# A minibinder against a Cryptosporangium double-stranded beta helix protein

The target is a putative metal-dependent enzyme of the double-stranded beta helix superfamily, from Cryptosporangium.

Target sequence: MRPLSGLRLGAVLQRLVATVDWQARVRYDVDDRWYGRLDAGEFAGGVQVEAWLLSWWPGQRTGLHDHGGSSGAFAVVRGCLREDTVHTPAGELPRLRSRSLRASERRVFGPRHLHEVVNDGVEPAVSIHVYAPRLTTMTRYRWTDFGPEVATVEKAGADW

Starting binder: LTEDEQFAIMRRLYAFSGRPRSAEYYRVMRALAREMRELERESDGSLSVDELEEELRRRIRRF

Predicted complex (target, then binder):
């Protein structure tokens, strides 16, 4: 099955942002990041899209991770999130690049995307995330002087 | 209290704390958020926004 294109994932995300009553559905958890599954429907050809509503109390973060070969997109619908990505200039060691996303802003990413998402502010944040194909694994990374190193591998159904 | 009132209290406590935004800062703010929920539960919702915020401002100094 071919990966869903970024344009198609972006369109699914935009539809969810426009149609989901996230304010009524979201919960906030001070101790652990909260997440709730959303129904994203299917694309033509039976491709399954996995969708989630996440909330982020100030200071909550994902840790550096990938998506096990799935492409994805996310949009901030409340507050602000920082995304850290890994960038490796030719002939140099990897380094982190940071971007802030405010409400209404979004990112689309491919199957090898490695990032961390952080609420480094003082207000709660909320975001909607989509993935295709459905997530199966996530590799967690530790950041070192030489770039990312594998720390753990998590599996759908066991770890989330 | 409504969720918006709770968020507003926490936003003001974050500003009041004066601490640099570190892991410890967020740990303290999470502890205060938990105390806010406990105070509401123990008081059966009788504390005003101002009363709750004043108590939390006193408690932040213990951290």
């Amino acid at each position: 099955m071919r990966p869903l294109s970024g344009l198609r994932l972006g369109a699914v995300l935009q539809r969810l942002v426009a149609t989901v009553d996230w304010q009524a559905r979201v919960r906030y958890d001070v101790d652990d990041r909260w997440y709730g599954r959303l129904d994203a429907g299917e694309f033509a050809g039976g491709v399954q899209v996995e969708a989630w509503l996440l909330s982020w109390w100030p200071g909550q973060r994902t840790g550096l991770h990938d998506h096990g070969g799935s492409s994805g997109a996310f949009a901030v619908v409340r507050g602000c999130l920082r995304e850290d990505t890994v960038h490796t200039p030719a002939g140099e060691l990897p380094r982190l690049r940071s971007r802030s996303l405010r409400a209404s802003e979004r990112r689309v990413f491919g199957p090898r995307h490695l990032h961390e998402v952080v609420n480094d502010g003082v207000e709660p944040a909320v975001s909607i995330h989509v993935y295709a194909p459905r997530l199966t694994t996530m590799t967690r990374y530790r950041w070192t002087d030489f770039g990312p190193e594998v720390a753990t591998v998590e599996k759908a159904g066991a770890d989330w | 209290l409504t969720e918006d009132e709770q968020f507003a209290i926490m936003r003001r406590l974050y500003a009041f704390s004066g601490r640099p935004r570190s892991a410890e800062y967020y740990r303290v703010m999470r502890a205060l958020a938990r105390e806010m929920r406990e105070l509401e539960r123990e008081s059966d919702g009788s504390l005003s926004v101002d009363e709750l915020e004043e108590e939390l401002r006193r408690r932040i100094r213990r951290f």

All structures and binding changes here come from a model's assessment of each variant, and none is measured.

## Helix 1 and its partners on helix 2

Trial 1. Changing the binder's Tyr14 to Phe and Arg30 to Leu is predicted to reduce affinity sharply. Tyr14, on helix 1, hydrogen bonds to the target's Trp57 and rests against its Pro58 and Val122, while Arg30, on helix 2, lies against target Val30. Phe keeps the ring but lacks the hydroxyl, and Leu is shorter than Arg and uncharged. The model cannot place this variant reliably, and either change could be responsible.

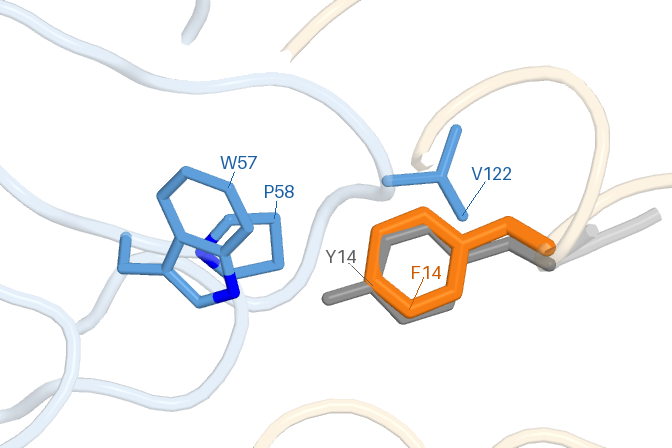
Tyr14 to Phe near target Trp57, Pro58 and Val122, with the old side chain gray, the new one orange and target residues blue. In every panel, a dashed line is a polar contact in that particular model; the text follows the consensus of the predictions, so the two can differ.

Trial 2. Carrying Tyr14 to Leu and Arg34 to Phe, the binder is expected to bind less well than the parent sequence, still the starting design. Leu has neither ring nor hydroxyl to offer target Trp57, and Phe cannot reproduce the salt bridge from Arg34, on helix 2, to target Asp31. Two polar links go at once, and the binding mode becomes uncertain.

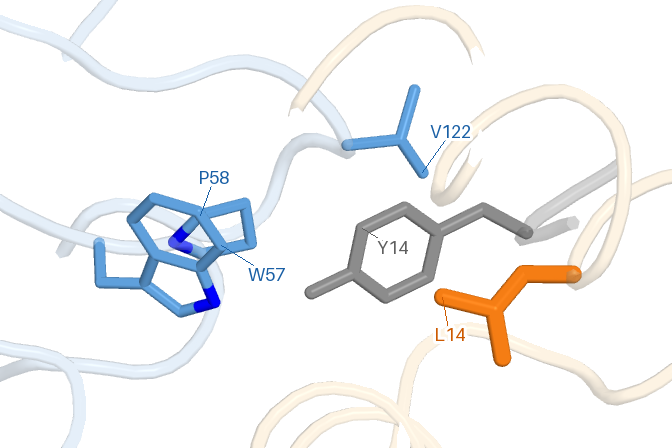
Tyr14 to Leu, laid onto the parent's pose, with target Trp57, Pro58 and Val122.

Trial 3. With the binder's Phe7 changed to Leu, the modelled interaction is disfavoured. Phe7 projects from helix 1 into a patch formed by the target's Tyr28, Trp57, Arg78 and Pro124. The variant has no dependable placement, but since Leu is also hydrophobic, I infer that the patch needs the breadth of a flat ring.

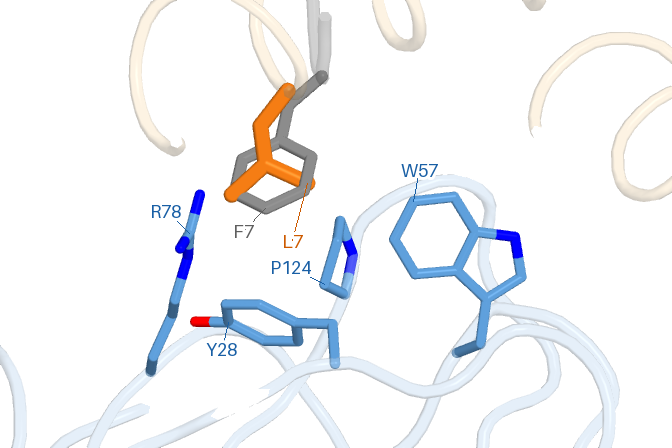
Phe7 to Leu, with target Tyr28, Trp57, Arg78 and Pro124.

Trial 4 tries Phe7 to Tyr and Tyr14 to Phe in the binder, and predicted binding drops steeply. One hydroxyl enters the largely nonpolar patch by target Trp57 and Pro124, where it may be awkward to accommodate, and another leaves a position that hydrogen bonds to Trp57. With no trustworthy complex, their effects cannot be separated.

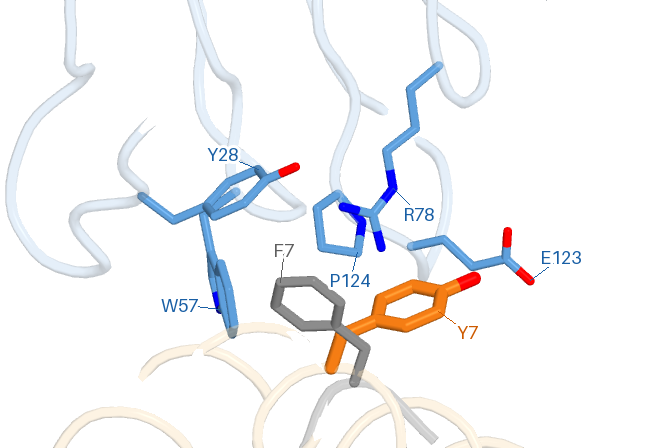
Phe7 to Tyr, with target Tyr28, Trp57, Arg78, Glu123 and Pro124.

Trial 5. Incorporating Tyr14 to Phe and Arg34 to Glu in the binder is computed to cut affinity heavily. The tyrosine hydroxyl is again missing, and a negative charge replaces the positive partner of target Asp31. Repulsion is plausible, although the model finds no convincing arrangement in which to check it.

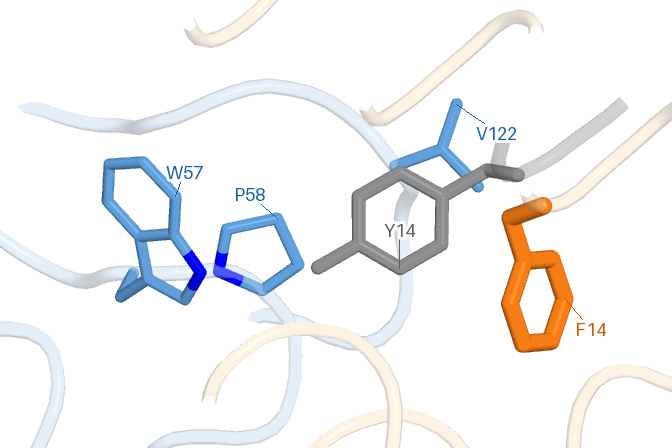
Tyr14 to Phe, laid onto the parent's pose, with target Trp57, Pro58 and Val122.

## Helix 2 and the surface around Trp57

Trial 6. Carrying Tyr26 to Pro, the binder is greatly impaired in predicted binding. Tyr26, on helix 2, lies against the target's Pro58, Gly59 and Asp120 and hydrogen bonds to the backbone of Asp120 and Gly121, bridging two loops. Proline has neither that reach nor a hydrogen bond donor, and it may also distort the helix. The variant's position on the target is unresolved.

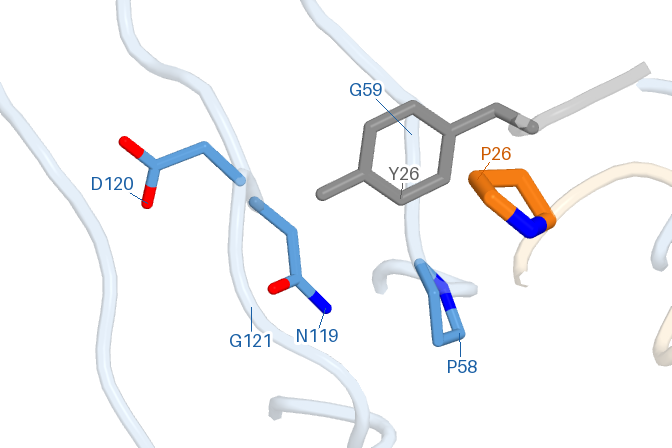
Tyr26 to Pro, with target Pro58, Gly59, Asn119, Asp120 and Gly121.

Trial 7. With the binder's Arg34 changed to Leu, the computed interaction is disfavoured. Here the salt bridge to target Asp31 is removed with no second change, and the docking becomes unreliable. Leu suits a helix but offers a carboxylate nothing, which suggests that the polar link matters.

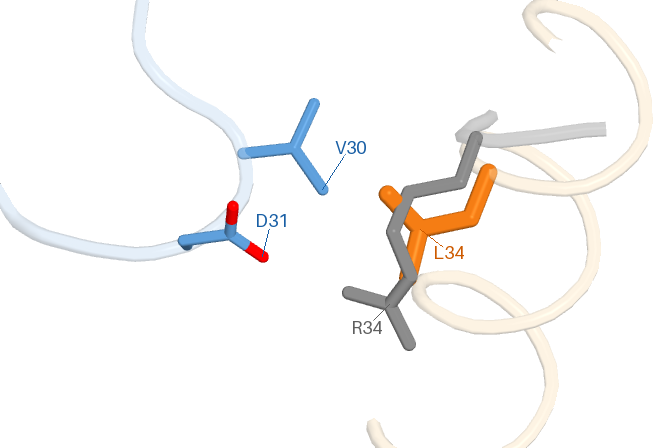
Arg34 to Leu, with target Val30 and Asp31.

Trial 8 tries Phe7 to Lys in the binder, and binding falls a long way in the model, with no settled complex. A flexible, charged chain replaces the ring that sits among target Tyr28, Trp57 and Pro124, close to the positive Arg78. The loss exceeds that for Leu, probably because an unwelcome charge compounds the missing ring.

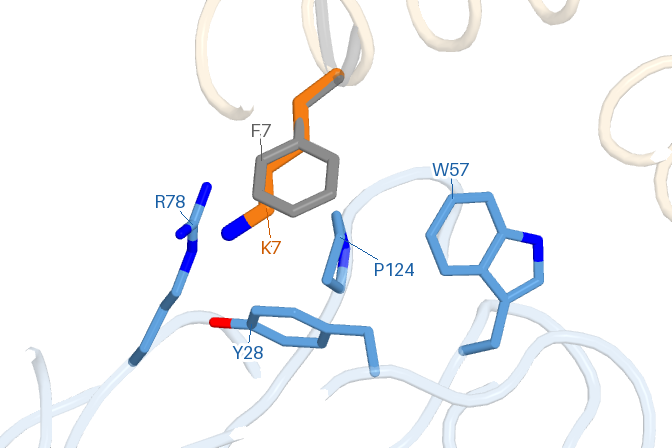
Phe7 to Lys, laid onto the parent's pose, with target Tyr28, Trp57, Arg78 and Pro124.

Trial 9. Changing the binder's Met10 to Arg and Tyr26 to Asn is expected to reduce affinity greatly. Met10, on helix 1, gives target Trp57 a nonpolar neighbour, and Arg brings a charge there. Asn can hydrogen bond but is probably too short to span the two loops as Tyr26 does. Either could explain why the model cannot seat this variant with confidence.

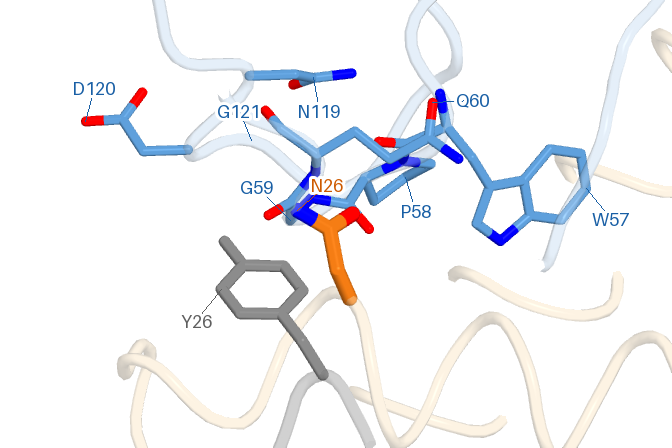
Tyr26 to Asn, laid onto the parent's pose, with target Trp57, Pro58, Gly59, Gln60 and Asn119 to Gly121.

## The start of helix 1 and the loop around Val122

Trial 10. Carrying Glu3 to Phe and Glu40 to Gln, the binder is improved in predicted binding, and this variant becomes the parent sequence. Glu3 only grazes target Tyr28, whereas Phe3 lies against Tyr28, Trp57 and Pro124. Position 40, on helix 2, has no lasting target contact as either residue, so the new ring is the likelier cause, though it is not tested alone.

The neighbours on helix 1 adjust. Phe7 gives up target Tyr28 and Arg78 and picks up Pro58 and Glu123, while the binder's Asp4 forms a salt bridge with Arg78. Its Arg11 stops resting against Glu123 but keeps their salt bridge.

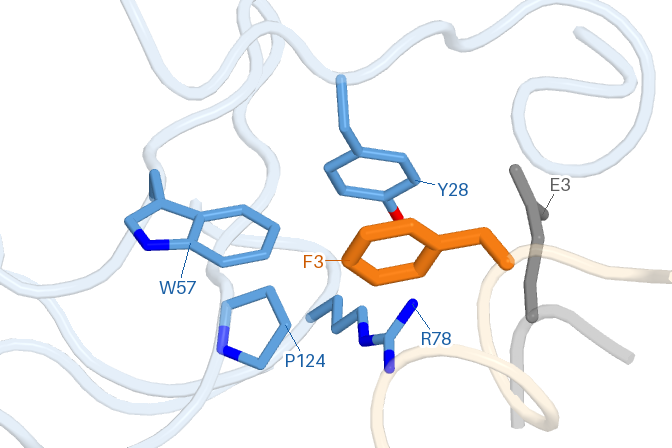
Glu3 to Phe, with target Tyr28, Trp57, Arg78 and Pro124.

Trial 11. With Arg11 to Leu and Tyr26 to Pro in the binder, the predicted interaction is strongly disfavoured and no clear binding mode emerges. Leu cannot form the salt bridge to target Glu123, and Pro removes the hydrogen bonds to the backbone of target Asp120 and Gly121. The proline is already costly alone in trial 6, so this says little about Arg11.

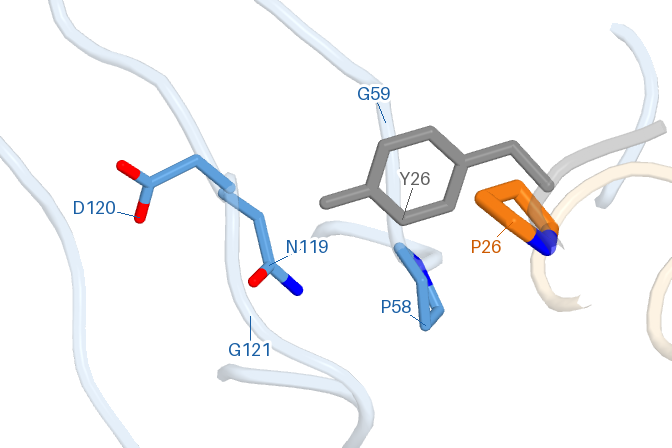
Tyr26 to Pro, with target Pro58, Gly59, Asn119, Asp120 and Gly121.

Trial 12 tries Arg21 to Tyr in the binder, and modelled binding rises, so the change is carried forward. Arg21, in the loop between the helices, lies against target Val122, yet Tyr21 makes no persistent contact. Instead, the binder's Tyr25 comes to rest on target Pro58. The benefit may be indirect, through the way the loop presents helix 2, but the contacts do not establish this.

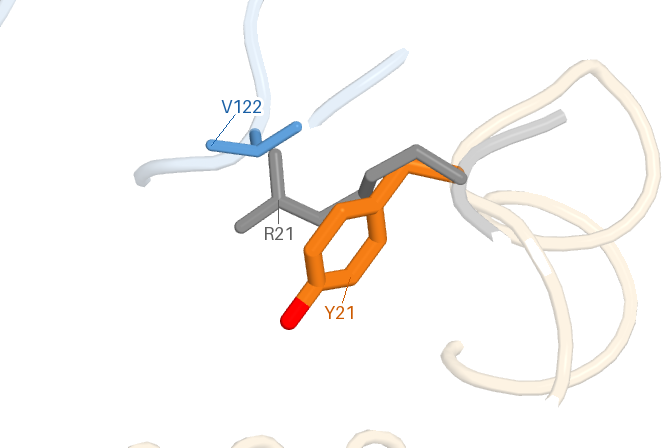
Arg21 to Tyr, with target Val122.

## The surface around Pro58, Val30 and Asp31

Trial 13. Incorporating Phe7 to Met and Arg30 to Met in the binder is predicted to lower affinity severely. In the parent sequence, Phe7 meets target Trp57, Pro58, Glu123 and Pro124, and Arg30 lies against target Val30. Met is nonpolar but supplies neither a ring nor a charge. The result fits a need for the ring at position 7, although the placement is uncertain and position 30 may contribute.

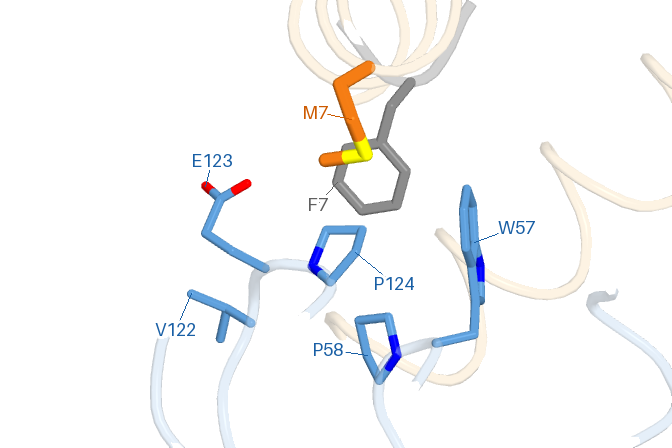
Phe7 to Met, with target Trp57, Pro58, Val122, Glu123 and Pro124.

Trial 14. Carrying Arg34 to Asn, the binder is expected to bind more weakly than the parent sequence. The salt bridge to target Asp31 disappears, and Asn only brushes Val30 and Asp31. Polarity alone seems insufficient, presumably because the side chain must also reach the carboxylate.

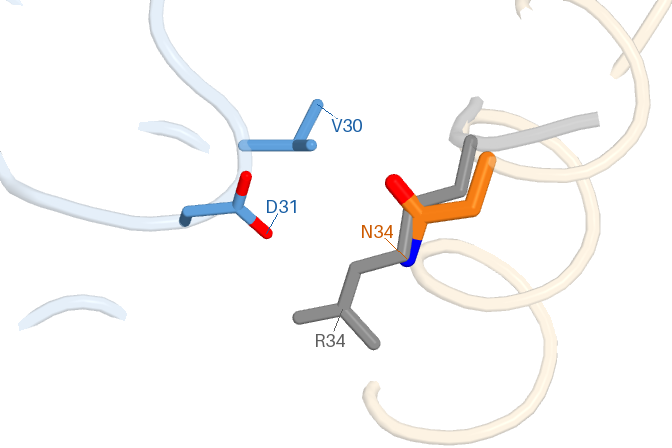
Arg34 to Asn, with target Val30 and Asp31.

Trial 15. With Tyr14 to Phe and Tyr26 to Pro in the binder, the computed interaction is heavily disfavoured. Tyr14 no longer holds a steady target contact in this parent, and neither does Phe. Pro26 still lies against target Pro58 and Gly59, but the hydrogen bonds to the backbone of Asp120 and Gly121 are gone, and the binder's Phe7 loses Pro58. Together with trial 6, this points mainly to position 26.

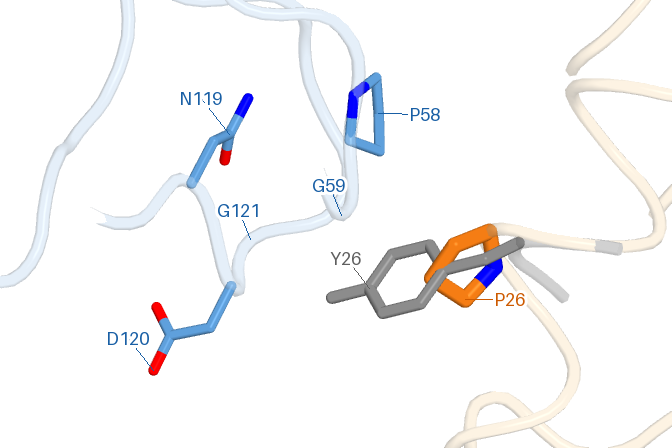
Tyr26 to Pro, with target Pro58, Gly59, Asn119, Asp120 and Gly121.

Trial 16 tries Leu13 to Val and Arg34 to Trp in the binder, and predicted binding rises, making this the parent sequence. Position 13, on helix 1, has no stable target contact before or after. Trp34 replaces the salt bridge to target Asp31 with a hydrogen bond. Like Arg, Trp carries a donor far from the backbone, which Leu, Phe, Glu and Asn do not. That fits every variant here, but Val13 may share the credit.

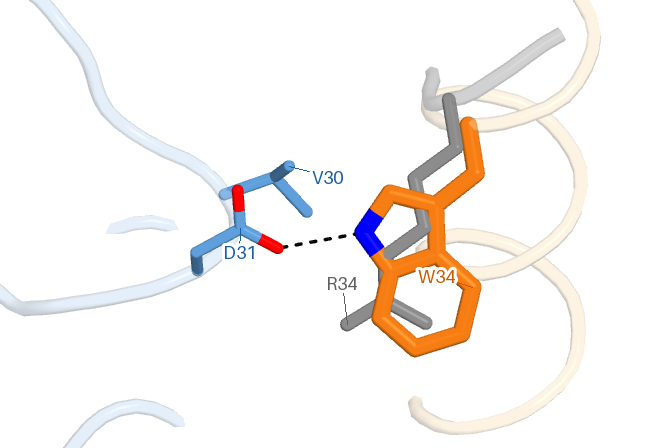
Arg34 to Trp, with target Val30 and Asp31.

Trial 17. Changing the binder's Ala33 to Gly is computed to reduce affinity sharply, and the change is not kept. The methyl of Ala33, on helix 2, fits against target Val30 and Trp57, whereas Gly hardly reaches either. It probably leaves a gap and may also loosen the helix.

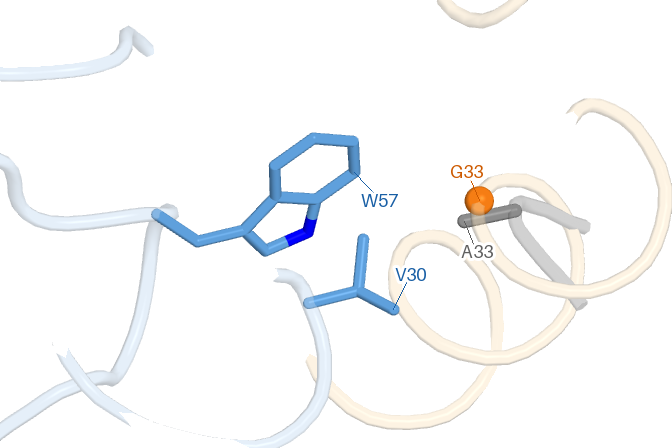
Ala33 to Gly, with target Val30 and Trp57.

## What the target wants

The best design is the variant from trial 16. It carries Glu3 to Phe, Leu13 to Val, Arg21 to Tyr, Arg34 to Trp and Glu40 to Gln, and is predicted to bind far better than the starting binder, with a confidently modelled interface.

Final binder: LTFDEQFAIMRRVYAFSGRPYSAEYYRVMRALAWEMRELQRESDGSLSVDELEEELRRRIRRF

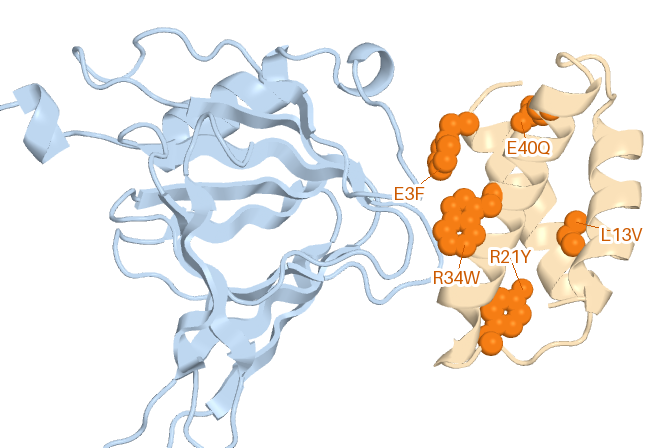
The final complex, with the target pale blue, the binder pale orange and side chains that differ from the start as orange spheres.

The predictions favour nonpolar cover for the target's Trp57 and its surroundings. The binder supplies this with rings at Phe3 and Phe7, with Met10, and with the small methyl of Ala33. They also favour Tyr at binder position 26, long enough to lie across target Pro58 and Gly59 and hydrogen bond to the backbone of Asp120 and Gly121. Beside it, the binder's Tyr25 contacts target Pro58 and Val122 and hydrogen bonds to the Val122 backbone.

Around this core, the final model pairs binder Asp4 with target Arg78, Arg11 with target Glu123, and Arg37 with target Asp31, though no trial isolates these salt bridges. Binder position 34 appears to need a long hydrogen bond donor for Asp31, either Trp or Arg. Tyr14 and Arg30 are changed only in pairs, so their own importance remains open.

The predictions argue against Leu or Lys at binder position 7, Pro at 26, Gly at 33, and a side chain at 34 that is short or cannot donate a hydrogen bond.